# Fitting a minibinder to a DNA adenine methyltransferase

The surface covered by this binder lies toward the C-terminal end of a DNA N-6-adenine-methyltransferase from Alphaproteobacteria. It is made of two strands, the helices beside them and a few loops, and it mixes hydrophobic side chains with charged ones.

The target sequence, possibly one domain of the enzyme: MIPFSSRTAATRDDWQTPLHYIAALGPFDLDPCANIDNPTRCAAKGFTIDHNGLAREWRGRVWLNPPYGGIAPAKAWLSKLARHGNGVALIPPRVGARWFHDVVLSTADAILFLKGRVAFIDPAAQQPVKGNNADSILIAYGAANVMAFEHCGLDGMLWKLRPAQAGAARNARP

The starting 75-residue minibinder: DDDDDDDDELFYFLLKVSAILKVIIKYAKDDKDISDDEVKKSAAEFKKLKLKKNKPIPIKDKGGEVILEIKWLSR

Computed backbone of the complex, before any changes:
């Protein structure tokens, strides 16, 4: 039996987003983790591996499908998206991971837990990855992106996060 | 969990729900350690919810502050 998370994690960094998510949620202005052969596949502008998207200025509405390999790459990408404040991330549902608690729960405006699995595209074959059972969730930053989750037609459980306890200005604060 | 049919899809969704319930319980209790019994109880309570399409369900902390709103999207 092949572990479902191990299979998707081992090759996930190169997999491409199925375009129906872009159609449902888009358009997007920037994909900072864009495919090198088609940097505008998911957004009007793309930074590829040659550009080092983490080091670049982000503008506009961001689509983020970050790499999952290596030490804490998700934390760095998600922290930058949170600071940017306007975009959508597609990430694995690692709800027990420290970065999920430290970044996503603390900063996200919404989480959409998708019903079903994402049929990621093999970049070499341009077809769905054979046997792909990758679970993913969508993370929204910014009110426009929360609105996009509510109206996108994707099935799932939407969590709308109120301002974090530490971050919200409550009317009665001194 | 090689099977993409209905049973595998439901299994993965229930894993997501179980993970969500762990997060909700931790958030509400401000507690990092959640026992397996608490997870099972919370999953059972979650299954009893008749989630209506597009009707939000507020989740509150101990002080009554809404910390999360859950809404089932189905089209």
């Amino acid at each position: 039996m092949i572990p479902f998370s191990s299979r998707t994690a081992a090759t996930r960094d190169d997999w491409q987003t199925p375009l129906h998510y872009i159609a449902a949620l888009g358009p997007f202005d920037l994909d900072p983790c864009a495919n090198i052969d088609n940097p505008t596949r998911c957004a009007a502008k793309g930074f590829t591996i040659d550009h080092n998207g983490l080091a670049r200025e982000w503008r506009g509405r961001v689509w983020l499908n970050p790499p999952y390999g290596g030490i804490a790459p998700a934390k760095a990408w998600l922290s930058k998206l949170a600071r940017h404040g306007n975009g959508v991330a597609l990430i694995p549902p690692r709800v027990g991971a420290r970065w999920f608690h430290d970044v996503v729960l603390s900063t996200a405006d919404a989480i959409l837990f998708l019903k079903g699995r994402v049929a990621f595209i093999d970049p070499a074959a341009q077809q769905p990855v054979k046997g792909n059972n990758a679970d993913s969730i969508l993370i929204a930053y910014g009110a426009a992106n929360v609105m996009a989750f509510e109206h996108c037609g994707l099935d799932g459980m939407l969590w709308k996060l109120r301002p974090a306890q530490a971050g919200a200005a409550r009317n009665a604060r001194p | 969990d090689d099977d993409d049919d209905d049973d595998d899809e439901l299994f993965y969704f229930l894993l997501k729900v179980s993970a969500i319930l762990k997060v909700i319980i931790k958030y509400a209790k401000d507690d990092k350690d959640i026992s397996d019994d608490e997870v099972k109880k919370s999953a059972a309570e979650f299954k009893k919810l008749k989630l209506k399409k597009n009707k939000p369900i507020p989740i509150k902390d101990k002080g009554g502050e809404v910390i999360l709103e859950i809404k089932w999207l189905s089209r």

Every structure and every change in binding described here was predicted by a computer model, not observed in an experiment. At each step, a script made several replacements in the best design so far, called the reference, and the two were compared. Residues numbered up to 75 belong to the binder, and all higher numbers to the target.

## 1. D4N/Y12N/E65R/S74T

D4N/Y12N/E65R/S74T left the design about level with the start by the score. Positions 4 and 12 lay in the binder's first helix, and 65 and 74 in loops. The model could not place either sequence on the target with confidence, so there were no contacts to compare. The start remained the reference.

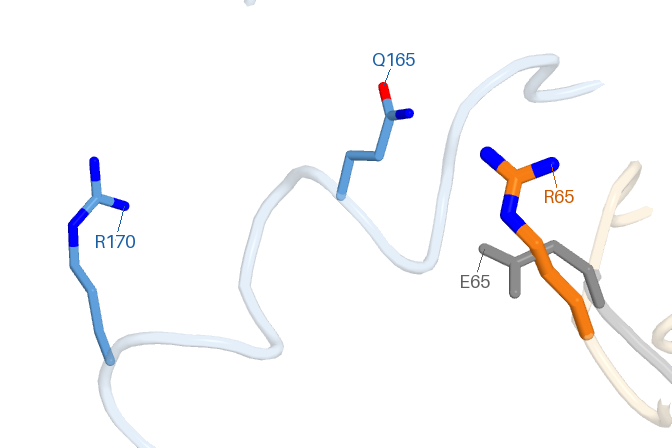
E65R near target Q165 and R170, with the old side chain in gray, the new one in orange and target residues in blue. In every panel, a dashed line is a polar contact in that particular model; some don't hold up in repeat predictions, and the text doesn't count them.

## 2. Y27M/K71T

With Y27M/K71T, the binder was more likely to bind, by the model. A credible pose now appeared, in which T71, on the binder's second strand, formed a backbone-to-backbone hydrogen bond with target L158. Threonine is β-branched and suits strands, so it may have encouraged this pairing. M27, in the first helix, had no consistent contact, but its share could not be separated out. Both replacements were carried forward.

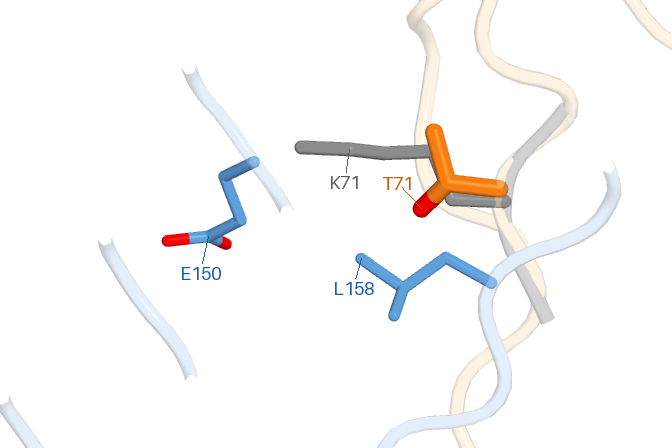
K71T with target E150 and L158.

## 3. L10Y/K16Y/I20P/L68F

L10Y/K16Y/I20P/L68F was far inferior by the score, and the pose became uncertain again. In the reference, I20 had packed against target V95, F100, F113 and W159, and L68 against W159 and L161. K16 had formed a salt bridge with D135, despite lying near the like-charged R117, while L10 only grazed M157. Proline probably disrupted the helix at a well-packed position, and tyrosine could not replace the lysine's charge. All four were dropped.

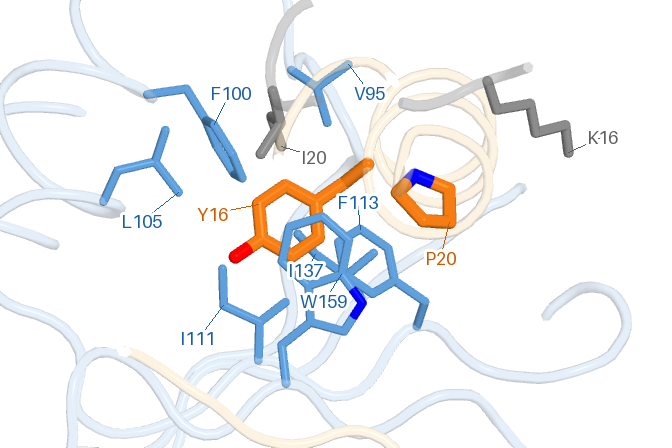
I20P and K16Y laid onto the earlier design's pose, with target residues including V95, F100, F113 and W159.

## 4. V17Y/A19P/I20F/I24Y

The model rated V17Y/A19P/I20F/I24Y far more likely to bind. All four sat in the first helix. F20 kept the isoleucine's partners and added target P93 and R94. Y17 held on to F113 and traded W159 for P93 and M157, while P19 packed on V95, which alanine had only brushed. Y24 left W159 for L161 and R162, hydrogen bonding to both the backbone and side chain of the arginine. M27 also settled against L105 and S106.

Aromatic rings plausibly covered this broad hydrophobic patch better than the smaller side chains had, though no single replacement could be credited. This became the reference.

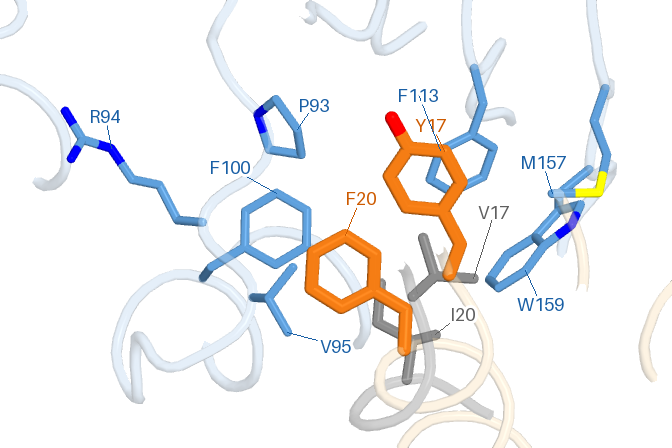
I20F and V17Y among target P93, R94, V95, F100, F113, M157 and W159.

## 5. K60R/I67L/W72I

By the score, K60R/I67L/W72I was inferior. Position 60, in the first strand, had no regular target contact either way. On the second strand, L67 lost the backbone hydrogen bond that I67 had made with target R162, and I72 reached only M157 where tryptophan had also covered G156. L73 gained L112, but E9 and F13 stopped packing on K115, and Y24 lost its bond to the R162 backbone. The interface seemed to loosen, and the reference stood.

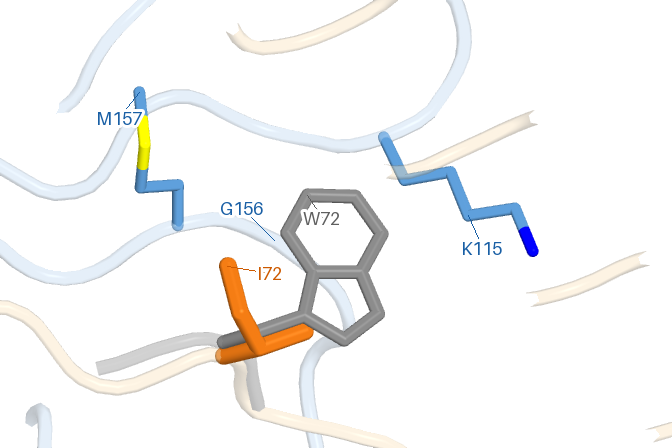
W72I beside target K115, G156 and M157.

## 6. D7Q/A43I/L51Y

D7Q/A43I/L51Y proved superior by the score. These positions, in the first helix, the second helix and a loop, made no lasting contact with the target before or after. Elsewhere, W72 gained packing on target K115, and Y24 lost its hydrogen bond to the R162 side chain. The contacts did not explain the gain, which may have arisen within the binder's own fold. All three were kept.

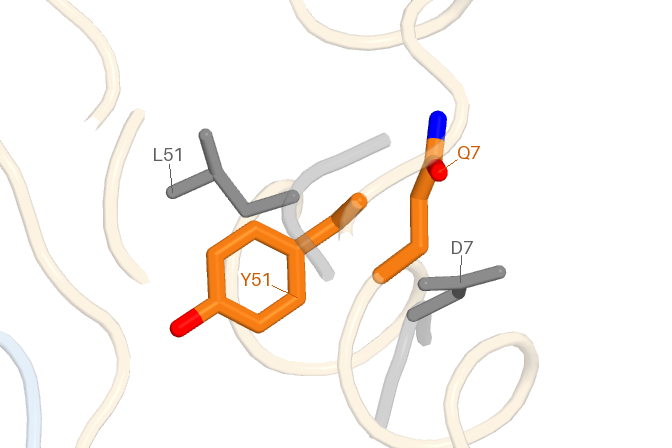
D7Q and L51Y, with no target residue near enough to draw.

## 7. K47R/S74G

K47R/S74G made binding more likely, by the model. Position 47, in the second helix, stayed off the interface, and G74 skimmed target D155 just as serine had. The one new contact was between the neighboring L73 and target L112. A flexible glycine may have let the end of the strand settle, although the arginine could also have contributed. The pair joined the reference.

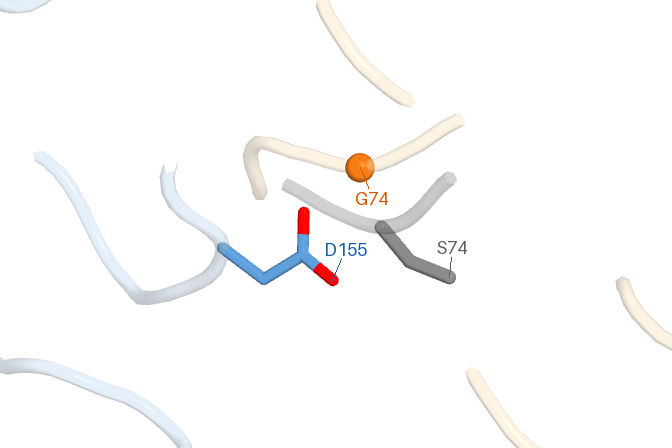
S74G next to target D155.

## 8. I67L/W72I

I67L/W72I, now without K60R, was less likely to bind than the reference, according to the model. Once more, position 67 lost its backbone bond to target R162, and position 72 lost G156. F13 picked up G156, but L10 and L14 came away from M157. This pair was therefore unfavorable by itself. The strand may have missed the tryptophan's broad ring, the isoleucine's β-branching or both, and neither replacement was kept.

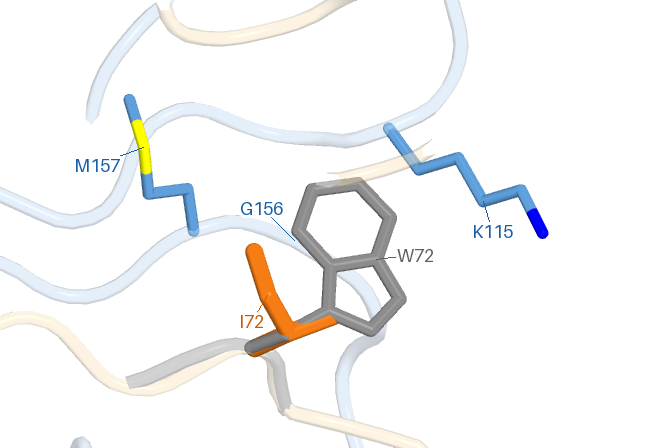
W72I with target K115, G156 and M157.

## 9. L10W/Y17I

The score put L10W/Y17I far below the reference. W10 packed on target M157 as leucine had, and I17 kept F113 and M157 while adding W159. The only loss was between F13 and K115, too little to explain so large a drop. Position 17 had returned to a small branched side chain, which suggested that the ring mattered, but the bulk of W10 might equally have been responsible. Both were discarded.

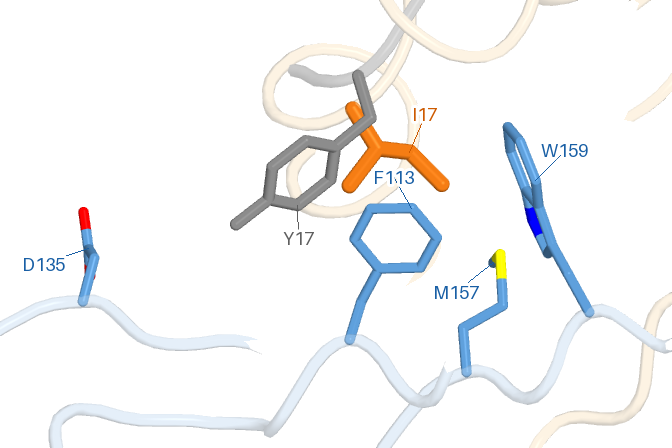
Y17I near target F113, D135, M157 and W159.

## 10. F46Y/P58Y/I67L

F46Y/P58Y/I67L came out inferior by the score. Positions 46 and 58, in the second helix and first strand, remained away from the interface. This time L67 preserved the backbone bond to target R162, so leucine did not necessarily break it. E69 gained packing on K160 but also came close to the negatively charged E150. That repulsion, or strain inside the binder, may have been the cost. The reference was unchanged.

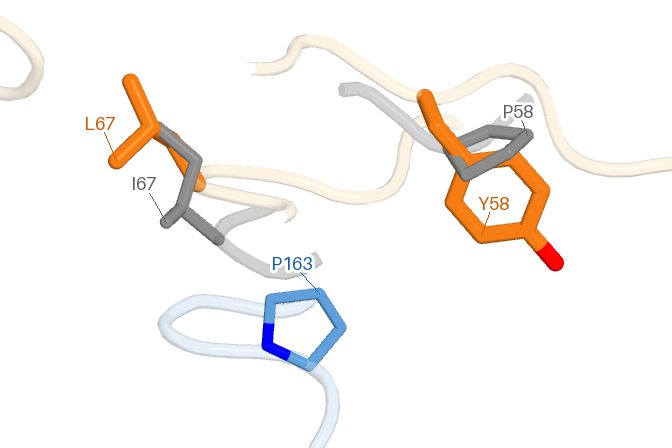
I67L and P58Y with target P163.

## 11. E9M/Y24G/V66Y

After E9M/Y24G/V66Y, the model found binding far less likely. M9 gave up the glutamate's packing and salt bridge with target K115. G24 lost the tyrosine's packing on L161 and R162, along with its bond to the R162 backbone. In the loop, Y66 made only glancing contacts where valine had rested on P163.

The binder shifted, gaining contacts with R162 and A164 while L10 and F13 lost contacts with M157, L114 and K115. Removing anchors from both ends of the helix probably unseated it, and the variant was set aside.

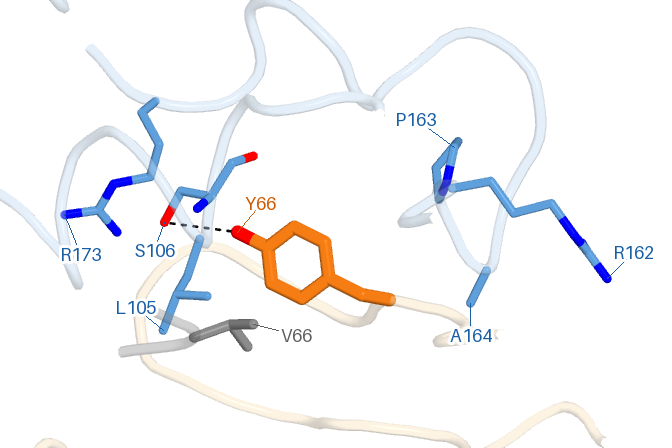
V66Y, with the old binder laid onto the new pose, near target R162, P163 and A164.

## 12. K16H/F20S/L68W

K16H/F20S/L68W was also far inferior by the score. H16 lost the salt bridge to target D135, and the small, polar S20 touched none of F100, F113 and W159. W68 still packed on W159 and L161, but the pose moved, and F13, L21 and V23 each lost a partner. Emptying the hydrophobic center at position 20 was a likely cause, perhaps compounded by the missing charge. None was retained.

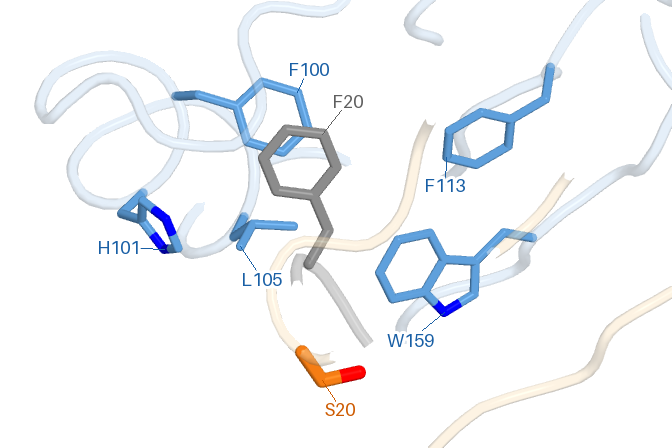
F20S with target F100, H101, L105, F113 and W159.

## 13. V23H/Y24M

By the model, V23H/Y24M lowered the likelihood of binding. H23 kept the valine's packing on target H101 and L105 and added a hydrogen bond to H101. M24 packed on L105, W159 and L161, and F20 also reached L105. However, methionine has no hydroxyl, and the tyrosine's packing and hydrogen bond at R162 disappeared. The new contacts apparently failed to compensate, so V23 and Y24 stayed.

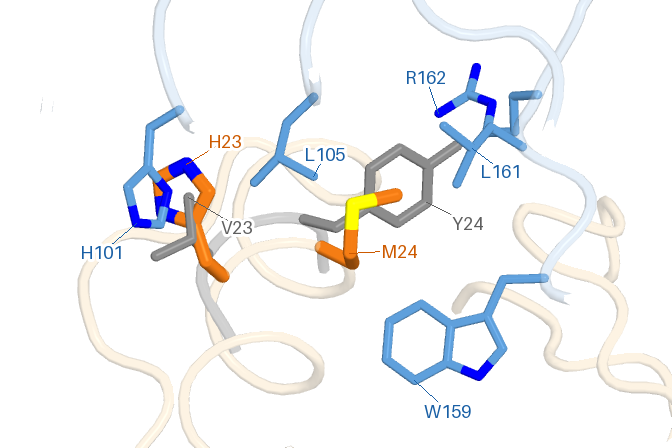
Y24M and V23H beside target H101, L105, W159, L161 and R162.

## 14. L73N/R75Y

L73N/R75Y scored as far inferior to the reference. N73 maintained the backbone hydrogen bond with target G156 but lost the leucine's packing on L112 and L158. At the terminus, Y75 gained a hydrogen bond to D155 through its backbone, where arginine had scarcely made contact. The result suggested that backbone pairing was not enough without a hydrophobic side chain over those two target leucines. Neither replacement went forward.

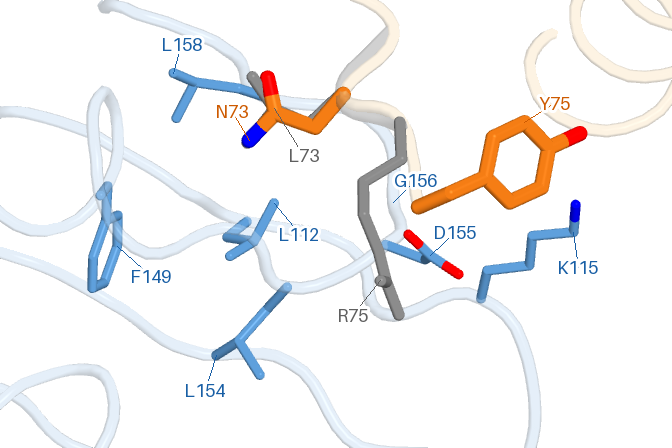
L73N and R75Y with target residues including L112, D155, G156 and L158.

## 15. L21F/L68E/E69L/R75Y

The L21F/L68E/E69L/R75Y variant was far less likely to bind, by the model, and had no reliable pose. L21 and L68 had both packed on target W159, with L68 also touching L161. E69 had held K160 through a backbone bond and a salt bridge, and packed on P163. Exchanging leucine and glutamate probably put a charge on the strand's hydrophobic face while removing one that suited K160. The effects of F21 and Y75 could not be distinguished, and all four were dropped.

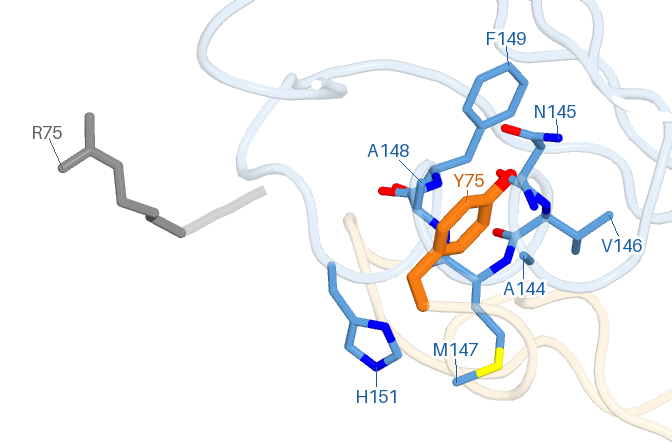
R75Y laid onto the earlier design's pose, near target residues including M147, A148, F149 and H151.

## 16. F13P/E65S/V66A/W72M

For F13P/E65S/V66A/W72M, the predicted chance of binding fell sharply, and the model could no longer place the binder confidently. F13 had spanned target F113, L114, K115 and M157, so proline both removed a well-connected ring and risked kinking the helix. Smaller side chains also replaced V66, which had packed on P163, and W72, which had covered G156 and M157. E65 had made no stable contact. The reference held.

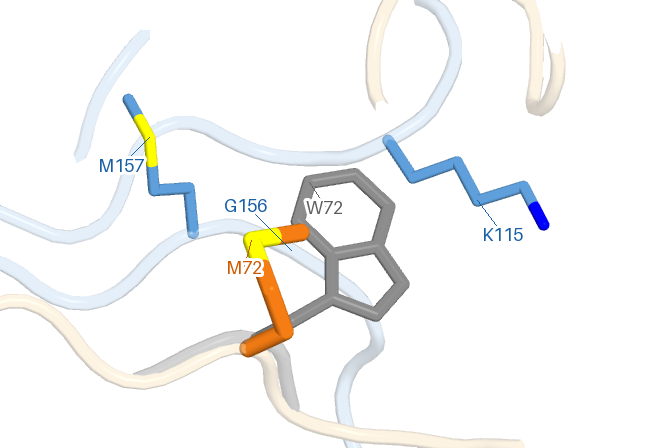
W72M near target K115, G156 and M157.

## 17. E9Y/F20W/V23L/T71Y

E9Y/F20W/V23L/T71Y was inferior by the score. W20 added target P93 and I137 to the phenylalanine's partners, Y71 kept its backbone bond while packing on L158 and K160, and Y24 gained L105. Against that, Y9 touched K115 without a salt bridge, E69 lost its salt bridge to K160, and L23 only brushed H101 and L105. The extra bulk seemingly did not repay the lost charge pairs and looser fit, and the variant was not kept.

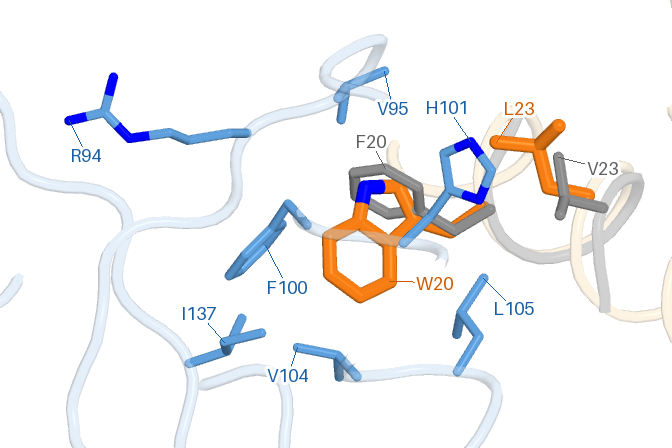
F20W and V23L with target residues including F100, H101, L105 and I137.

## What this target wants from a binder

The best design was the one from step 7, which combined the replacements of steps 2, 4, 6 and 7. It was far superior to the start by the score, with a confidently predicted interface.

Its sequence: DDDDDDQDELFYFLLKYSPFLKVYIKMAKDDKDISDDEVKKSIAEFRKLKYKKNKPIPIKDKGGEVILEITWLGR

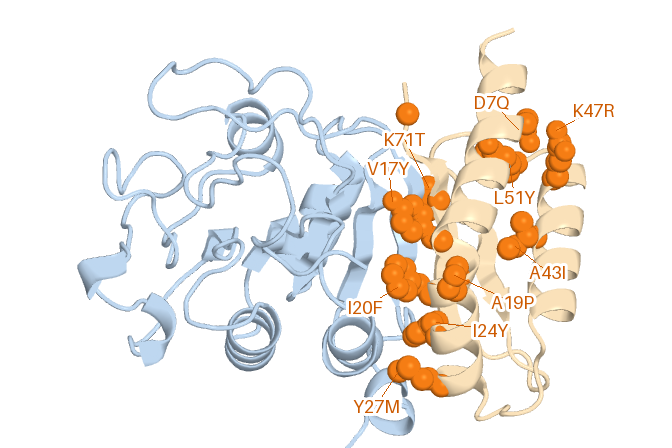
The whole final complex, with the target in pale blue, the binder in pale orange and side chains that differ from the start as orange spheres.

The predictions favored a helix and a strand working together. On the binder's helix, they preferred aromatic rings at 13, 17 and 20 over the patch formed by target F100, F113, M157 and W159, and a tyrosine at 24 that could pack on L161 and hydrogen bond to the R162 backbone. L10, L14, L21, V23 and M27 supplied the surrounding hydrophobic packing.

On the strand, they favored I67, E69, T71 and L73 pairing with the backbone of target R162, K160, L158 and G156. Hydrophobic side chains at 68, 70, 72 and 73 covered the target's strands, with V66 resting on P163. Charges suited the rim, where binder E9, K16 and E69 met target K115, D135 and K160.

Since replacements came in groups, individual preferences remain inferences. Still, the predictions argued against proline at 13 or 20, tiny side chains at 20 or 24, charged or polar ones at 68 or 73, and trading the rim's salt bridges for more bulk.